Engineer: How does a nanobody grip a helical surface where charged and polar side chains surround a few hydrophobic patches? The target is prefoldin subunit 1 from Diptera.

Target sequence: MAQMDMELKKAFTEMQINKLETTKKINMIDMKCDMVKTGKQKYTLTEKSTSNLTDDTRVYMSVGRMFLLTDLDNMRSELKSKQDKCDKAIELLEKKKEFLQKSLKDQEDGLRELVQQRKEADVPAK

Starting binder: QVQLQESGGGLVQPGSSLRLSCAASGFVFSVFYMAWVRQAPGKGPEWVSSINPNGKETWYATSVKGRFSISRDNPSKTLYLQMNSLRPEDSAVYYCARVFTPPYDDGISYRGQGTQVTVSS

Predicted starting complex, target first:
């Protein structure tokens, strides 16, 4: 009796802490996802702006503190690779977010079921 | 206080099976996700498997899918890992973990002291 009530109270307290921590993680994932989307947009706009350049245009890419001469085909290939990496990162972040949301729902449902079982145990046998 | 006690490890030959157990106490076992994590010498922790509170949903790392099976018995507050077709690369200390969030790479809130599994010919 008293031991079971203490365990249920402890479970509610731990679930409140878990909800706060999970919501914090979800907010951080949303922030990371927005940053990756912004970075992808920059690569997409850069790629689009090169569509007006002729094939013989000399292009320099920033490599650390240096600029490296390259051609348009290499630059476009690198920009597409970076965009693909962004898409994969966004997909992973969205999957992590969905899983965190599901896990919170499952744990809340588990607590709701436990409370209902307690109420049914207090009712006299039929 | 939360306590997790792993058992069932040992030295076995390749192709053998082992069943790990984890006895849980100090919390309401049935409302938490549980996981197995392993750590080989010189490597970081590796997530192995997770199971949801009611035991109906399970997840596995690709390296163990089809060979390992996670289960739980909520009345006895016990988590299990059935390991079949063991390989030398499965050698590690295996930890039982209570998680607030389902683990892909993170989210462990408590873990036990571990049980050693060694697969060697």
């Amino acid at each position: 009796m008293a031991q079971m009530d203490m365990e249920l109270k402890k479970a509610f307290t731990e679930m409140q802490i878990n909800k706060l921590e999970t919501t914090k993680k979800i907010n951080m994932i949303d922030m990371k996802c927005d940053m990756v989307k912004t970075g992808k947009q920059k690569y997409t706009l850069t790629e689009k702006s090169t569509s007006n350049l002729t094939d013989d245009t000399r292009v320099y890419m920033s490599v650390g503190r240096m600029f490296l001469l390259t051609d348009l085909d290499n630059m476009r290939s690198e920009l597409k690779s970076k965009q693909d990496k962004c898409d994969k990162a966004i997909e992973l972040l969205e999957k992590k977010k969905e899983f965190l949301q599901k896990s919170l729902k499952d744990q809340e449902d588990g607590l709701r079921e436990l409370v209902q079982q307690r109420k049914e145990a207090d009712v006299p046998a039929k | 206080q939360v306590q997790l006690q792993e058992s069932g490890g040992g030295l076995v030959q390749p192709g053998s099976s082992l069943r790990l157990s984890c006895a849980a106490s100090g919390f309401v076992f049935s409302v938490f996700y549980m996981a197995w994590v392993r750590q080989a010498p010189g490597k970081g922790p590796e997530w192995v498997s997770s199971i949801n509170p009611n035991g109906k949903e399970t997840w596995y790392a690709t390296s163990v899918k089809g060979r390992f099976s996670i289960s739980r018995d909520n009345p006895s507050k016990t988590l299990y890992l059935q390991m079949n077709s063991l390989r030398p690369e499965d050698s590690a200390v295996y930890y039982c973990a209570r998680v607030f969030t389902p683990p892909y790479d993170d989210g462990i809130s408590y873990r036990g002291q571990g049980t050693q599994v060694t697969v060697s010919s």

Analyst: The complexes are models, so every structure and outcome is predicted rather than measured. Numbering is sequential along each chain, and "position" always refers to the binder.

Engineer: G to A at position 107: keep or toss, binding-wise?

Analyst: Either; predicted binding is about the same. Both CDR3 residues only graze target K25, so the methyl probably adds little. The start remains the working design.

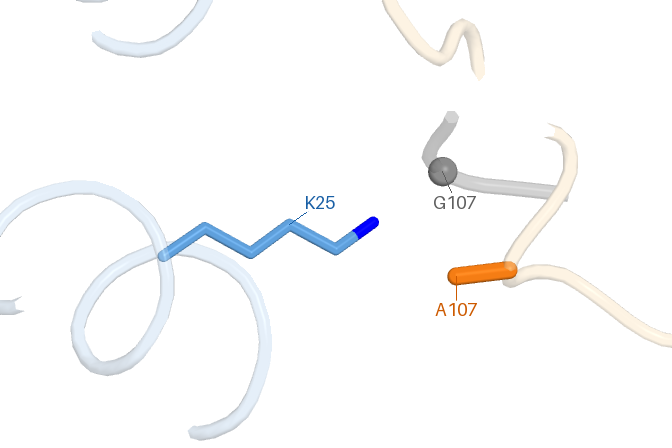
G to A at position 107 near target K25, with the old residue gray, the new orange and the target blue. The close-ups each come from a single predicted structure, whose polar contacts are dashed; the discussion ignores those that don't recur across predictions.

Engineer: Give me a call on E to R at position 57 with Y to V at 104.

Analyst: Cut; predicted binding worsens greatly. The CDR2 glutamate pairs with target K102, and the CDR3 tyrosine rests against target K96 and F99. This candidate has no reliable pose, but reversing the charge and removing the ring could both hurt.

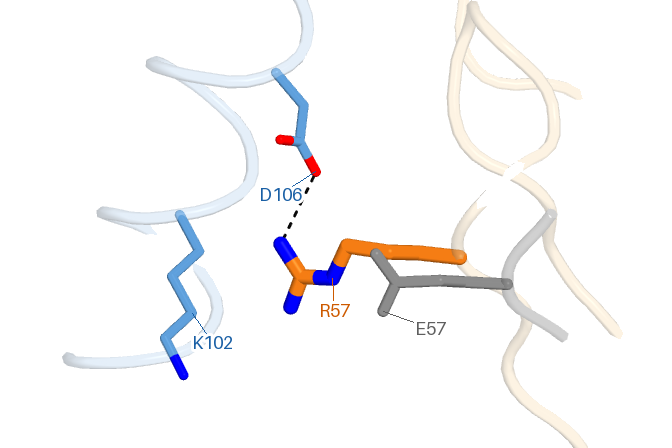
E to R at position 57, with target K102 and D106.

Engineer: What's the likely effect of Y to F at position 33 with Y to W at 104?

Analyst: Likely a loss, with the pose uncertain. In CDR1, phenylalanine lacks the hydroxyl that tyrosine can use to hydrogen-bond to target D106, though the larger ring at position 104 may contribute.

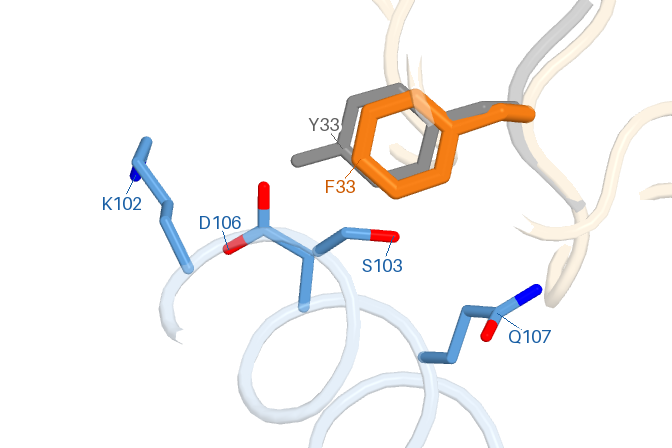
Y to F at position 33, with target S103, D106 and Q107.

Engineer: V to R at position 31 with Y to L at 104: keep or toss?

Analyst: Toss; modelled binding falls sharply, leaving no trustworthy pose. The CDR1 valine lies against target G110 and L111, a patch that may suit a long, charged side chain poorly. Position 104 also loses its ring.

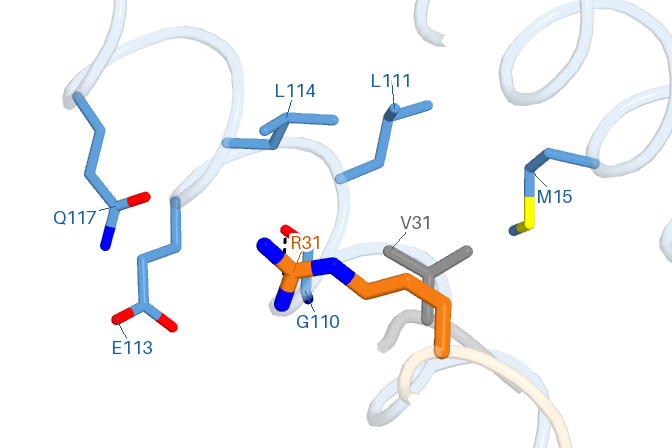
V to R at position 31, with target G110, L111 and L114.

Engineer: Your call on F to T at position 100 with Y to W at 104?

Analyst: Indifferent; predicted binding is flat. In CDR3, threonine only brushes target N18, where phenylalanine packs, while tryptophan retains target K96 and F99. That hints that position 33 caused the earlier tryptophan candidate's loss.

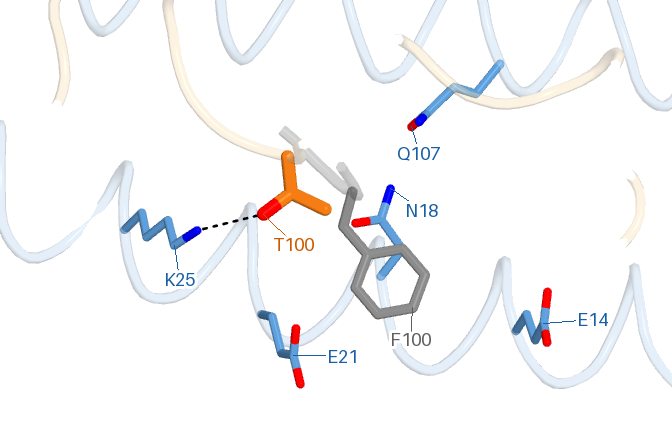
F to T at position 100, with target N18 and K25.

Engineer: What should I expect from Y to L at position 33 with F to S at 100?

Analyst: Likely weaker binding. The pose is unresolved, but leucine cannot supply the hydrogen bond to target D106, and serine offers target N18 less surface.

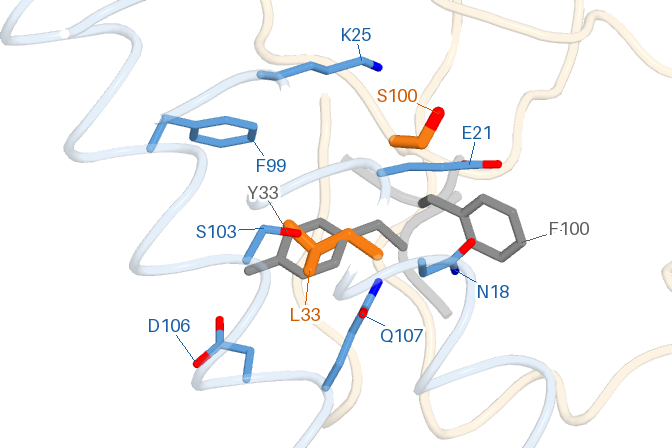
Y to L at position 33 and F to S at 100, with target D106 and N18.

Engineer: F to H at position 100 with P to M at 102: keep or toss?

Analyst: Either; computed binding hardly moves. Histidine hydrogen-bonds to target N18 and E21, while methionine, also in CDR3, keeps proline's contact with target F99 but not S103. The new bonds may merely repay the cost of displacing water.

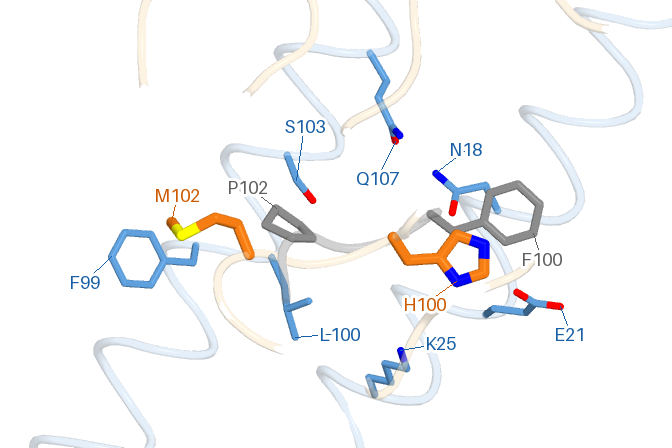
F to H at position 100 and P to M at 102, with target N18, E21 and F99.

Engineer: Keep, cut or indifferent on N to F at position 52 with R to N at 98?

Analyst: Cut; predicted binding is far worse, without a dependable pose. CDR3 loses the arginine that pairs with target E14, and CDR2 gains a bulky ring where asparagine skims target D106. Either could be responsible.

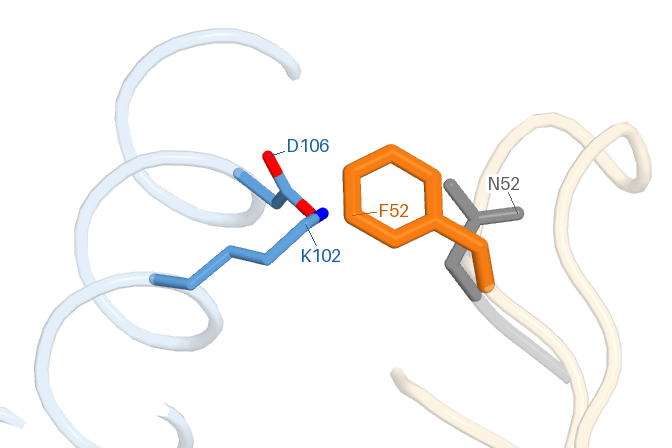
N to F at position 52, overlaid on the earlier pose with target K102 and D106.

Engineer: What's the likely effect of E to W at position 57 alone?

Analyst: Likely a loss. Tryptophan's placement is uncertain, but the result suggests that glutamate's salt bridge with target K102 outweighs any repulsion from nearby target D106.

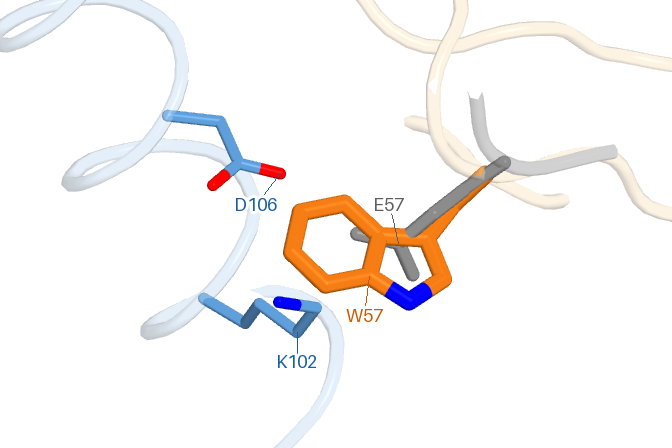
E to W at position 57, with target K102 and D106.

Engineer: V to I at position 31 with P to N at 53: keep or toss?

Analyst: Keep; predicted binding improves, making this the working design. Isoleucine stays against target G110, though not L111. In CDR2, asparagine replaces proline's glancing contact with a hydrogen bond to the backbone of target D106. That plausibly helps, but neither substitution is isolated.

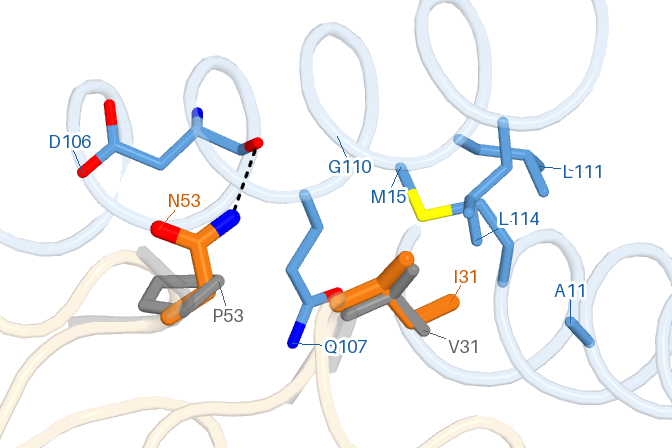
V to I at position 31 and P to N at 53, with target G110 and D106.

Engineer: Give me a call on V to W at position 28 with N to K at 53.

Analyst: Cut; expected binding drops steeply, and no convincing pose emerges. Tryptophan may crowd the spot where the CDR1 valine meets target E7 and A11, and lysine may forfeit the new backbone bond.

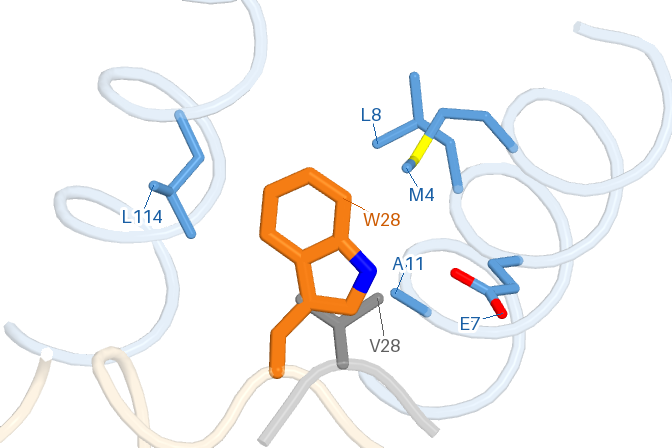
V to W at position 28, with target E7 and A11.

Engineer: What's likely from Y to F at position 104?

Analyst: Likely no real change, so tyrosine stays. Phenylalanine keeps target F99 and releases K96, suggesting that the hydroxyl matters little here.

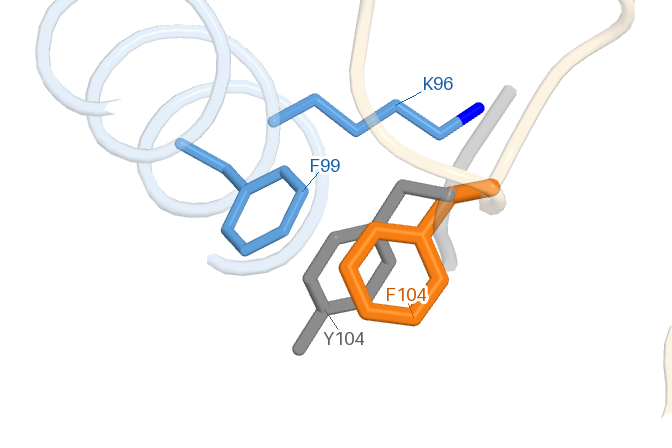
Y to F at position 104, with target K96 and F99.

Engineer: F to L at position 32: keep or toss?

Analyst: Keep; modelled binding improves, and leucine joins the working design. This CDR1 side chain switches from target E14 to Q107, while CDR3 loses some packing on target F99 and L100 and a salt bridge to K96. A smaller residue may seat better, but the contacts alone don't explain the gain.

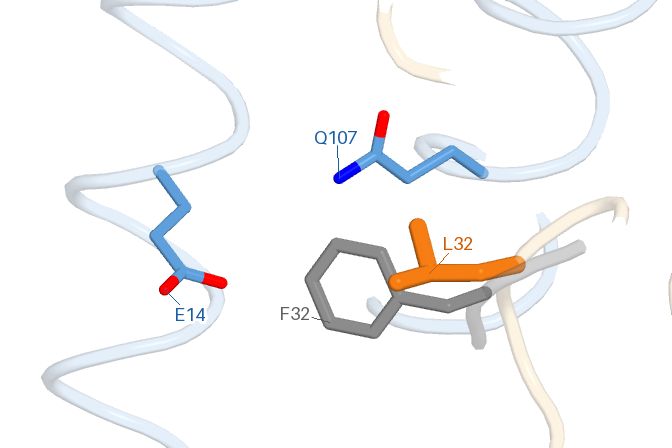
F to L at position 32, with target E14 and Q107.

Engineer: Your call on F to Y at position 100?

Analyst: Cut; predicted binding worsens. Phenylalanine now touches target E14, N18 and Q107, whereas tyrosine retains only N18, and binder V28 loses target E7. Accommodating the hydroxyl may disturb the fit.

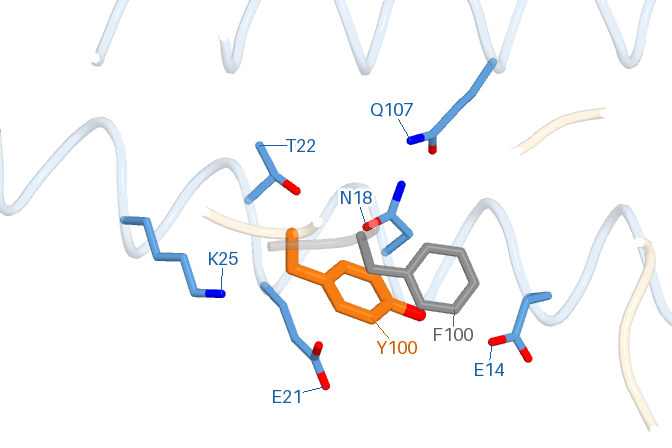
F to Y at position 100, with target E14, N18 and Q107.

Engineer: What's the likely effect of I to Q at position 31 with Y to S at 33?

Analyst: Likely a large loss, with no credible pose. Isoleucine now nestles against target Q107, G110, L111 and L114, while tyrosine covers target F99 and S103 and hydrogen-bonds to K102 and D106. Glutamine is probably too polar for its role, serine too short, or both.

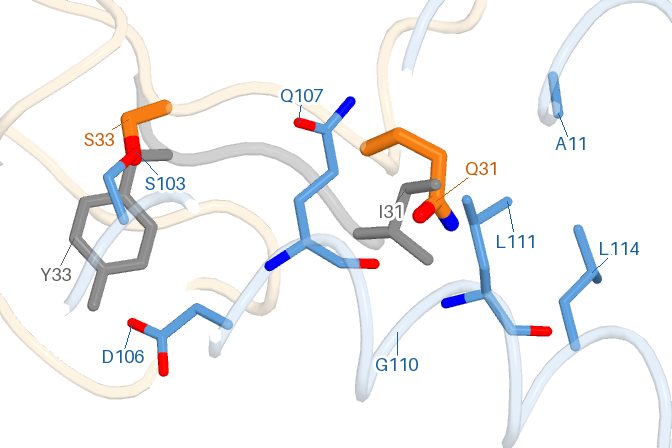
I to Q at position 31 and Y to S at 33, with target S103, D106, L111 and L114.

Engineer: F to D at position 100 with P to M at 102: keep or toss?

Analyst: Keep; computed binding improves, giving a new working design. Aspartate retains target N18, though it sits near the like-charged E14. Position 102 trades packing on target L100 for a backbone hydrogen bond to K25. Target K96 gains a backbone hydrogen bond with binder Y104 and a salt bridge with binder D106. A rearranged CDR3 may explain the gain, with neither substitution credited alone.

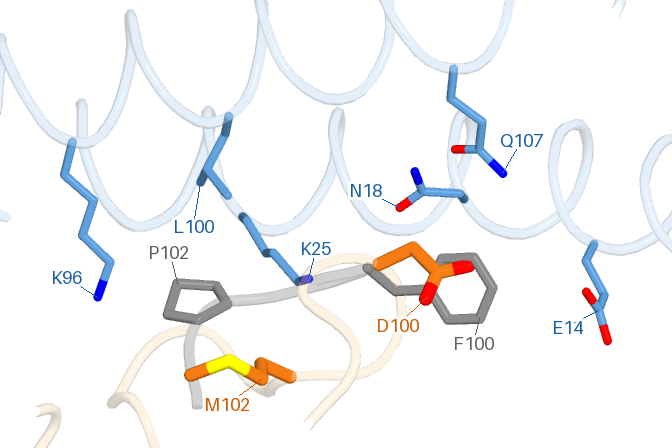
F to D at position 100 and P to M at 102, with target E14, N18, K25 and K96.

Engineer: Keep, cut or indifferent on Y to W at position 33 with N to G at 53?

Analyst: Cut; predicted binding is much weaker. Tryptophan hydrogen-bonds to target D106 but no longer K102, and glycine gives up asparagine's bond to the target backbone. The pose shifts, separating binder L32 from target Q107, so the damage may spread beyond these positions.

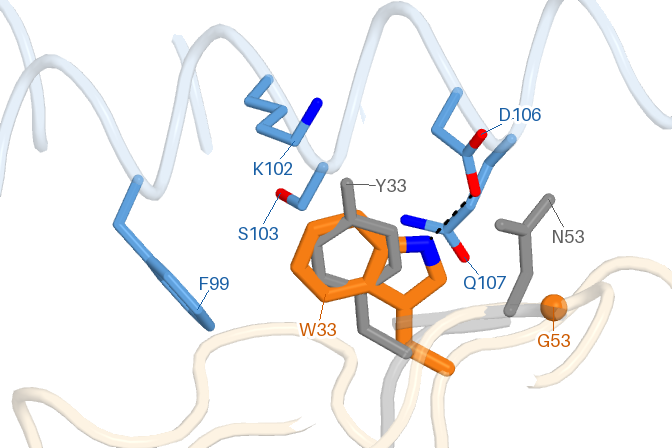
Y to W at position 33 and N to G at 53, with target K102, D106 and Q107.

Engineer: What should I expect from L to Y at position 32?

Analyst: Likely a large loss. Tyrosine swaps packing on target Q107 for a hydrogen bond to E14, but binder Y33 and M102 lose their bonds to target K102 and K25, and binder Y104 leaves target M28. As with phenylalanine, a ring seems to fit less well than leucine.

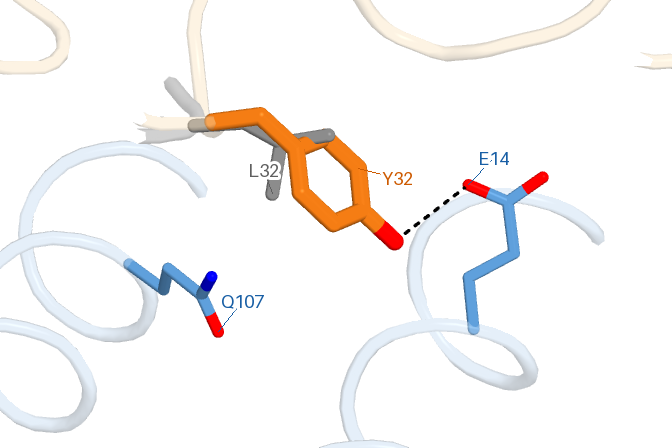
L to Y at position 32, with target E14 and Q107.

Engineer: Which design is best overall?

Analyst: The binder carrying I31, L32, N53, D100 and M102. Its modelled interface is confident, and its predicted binding is far better than the start's.

Final sequence: QVQLQESGGGLVQPGSSLRLSCAASGFVFSILYMAWVRQAPGKGPEWVSSINNNGKETWYATSVKGRFSISRDNPSKTLYLQMNSLRPEDSAVYYCARVDTMPYDDGISYRGQGTQVTVSS

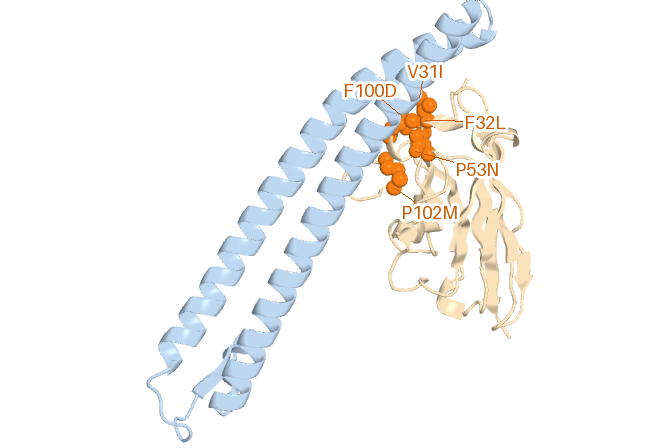
The final complex, with the target pale blue, the binder pale orange and the substituted side chains as orange spheres.

Engineer: What does this target want from a binder?

Analyst: The predictions favor aliphatic side chains in CDR1: valine at position 28 against target A11, isoleucine at 31 against target L111 and L114, and leucine at 32 against target Q107. Around target K102 and D106, they favor tyrosine at position 33, asparagine at 53 and glutamate at 57, with binder W59 covering target F99. In CDR3, binder R98 and D106 pair with target E14 and K96, binder D100 and M102 are favored together, and the ring at position 104 lies on target K25, M28 and I29.

They disfavor rings at position 32, tryptophan at 57 and tyrosine at 100. With less certainty, because those substitutions come paired, they also discourage replacing binder Y33, N53 or R98, adding bulk at positions 28 or 52, making position 31 polar, or removing the ring at 104.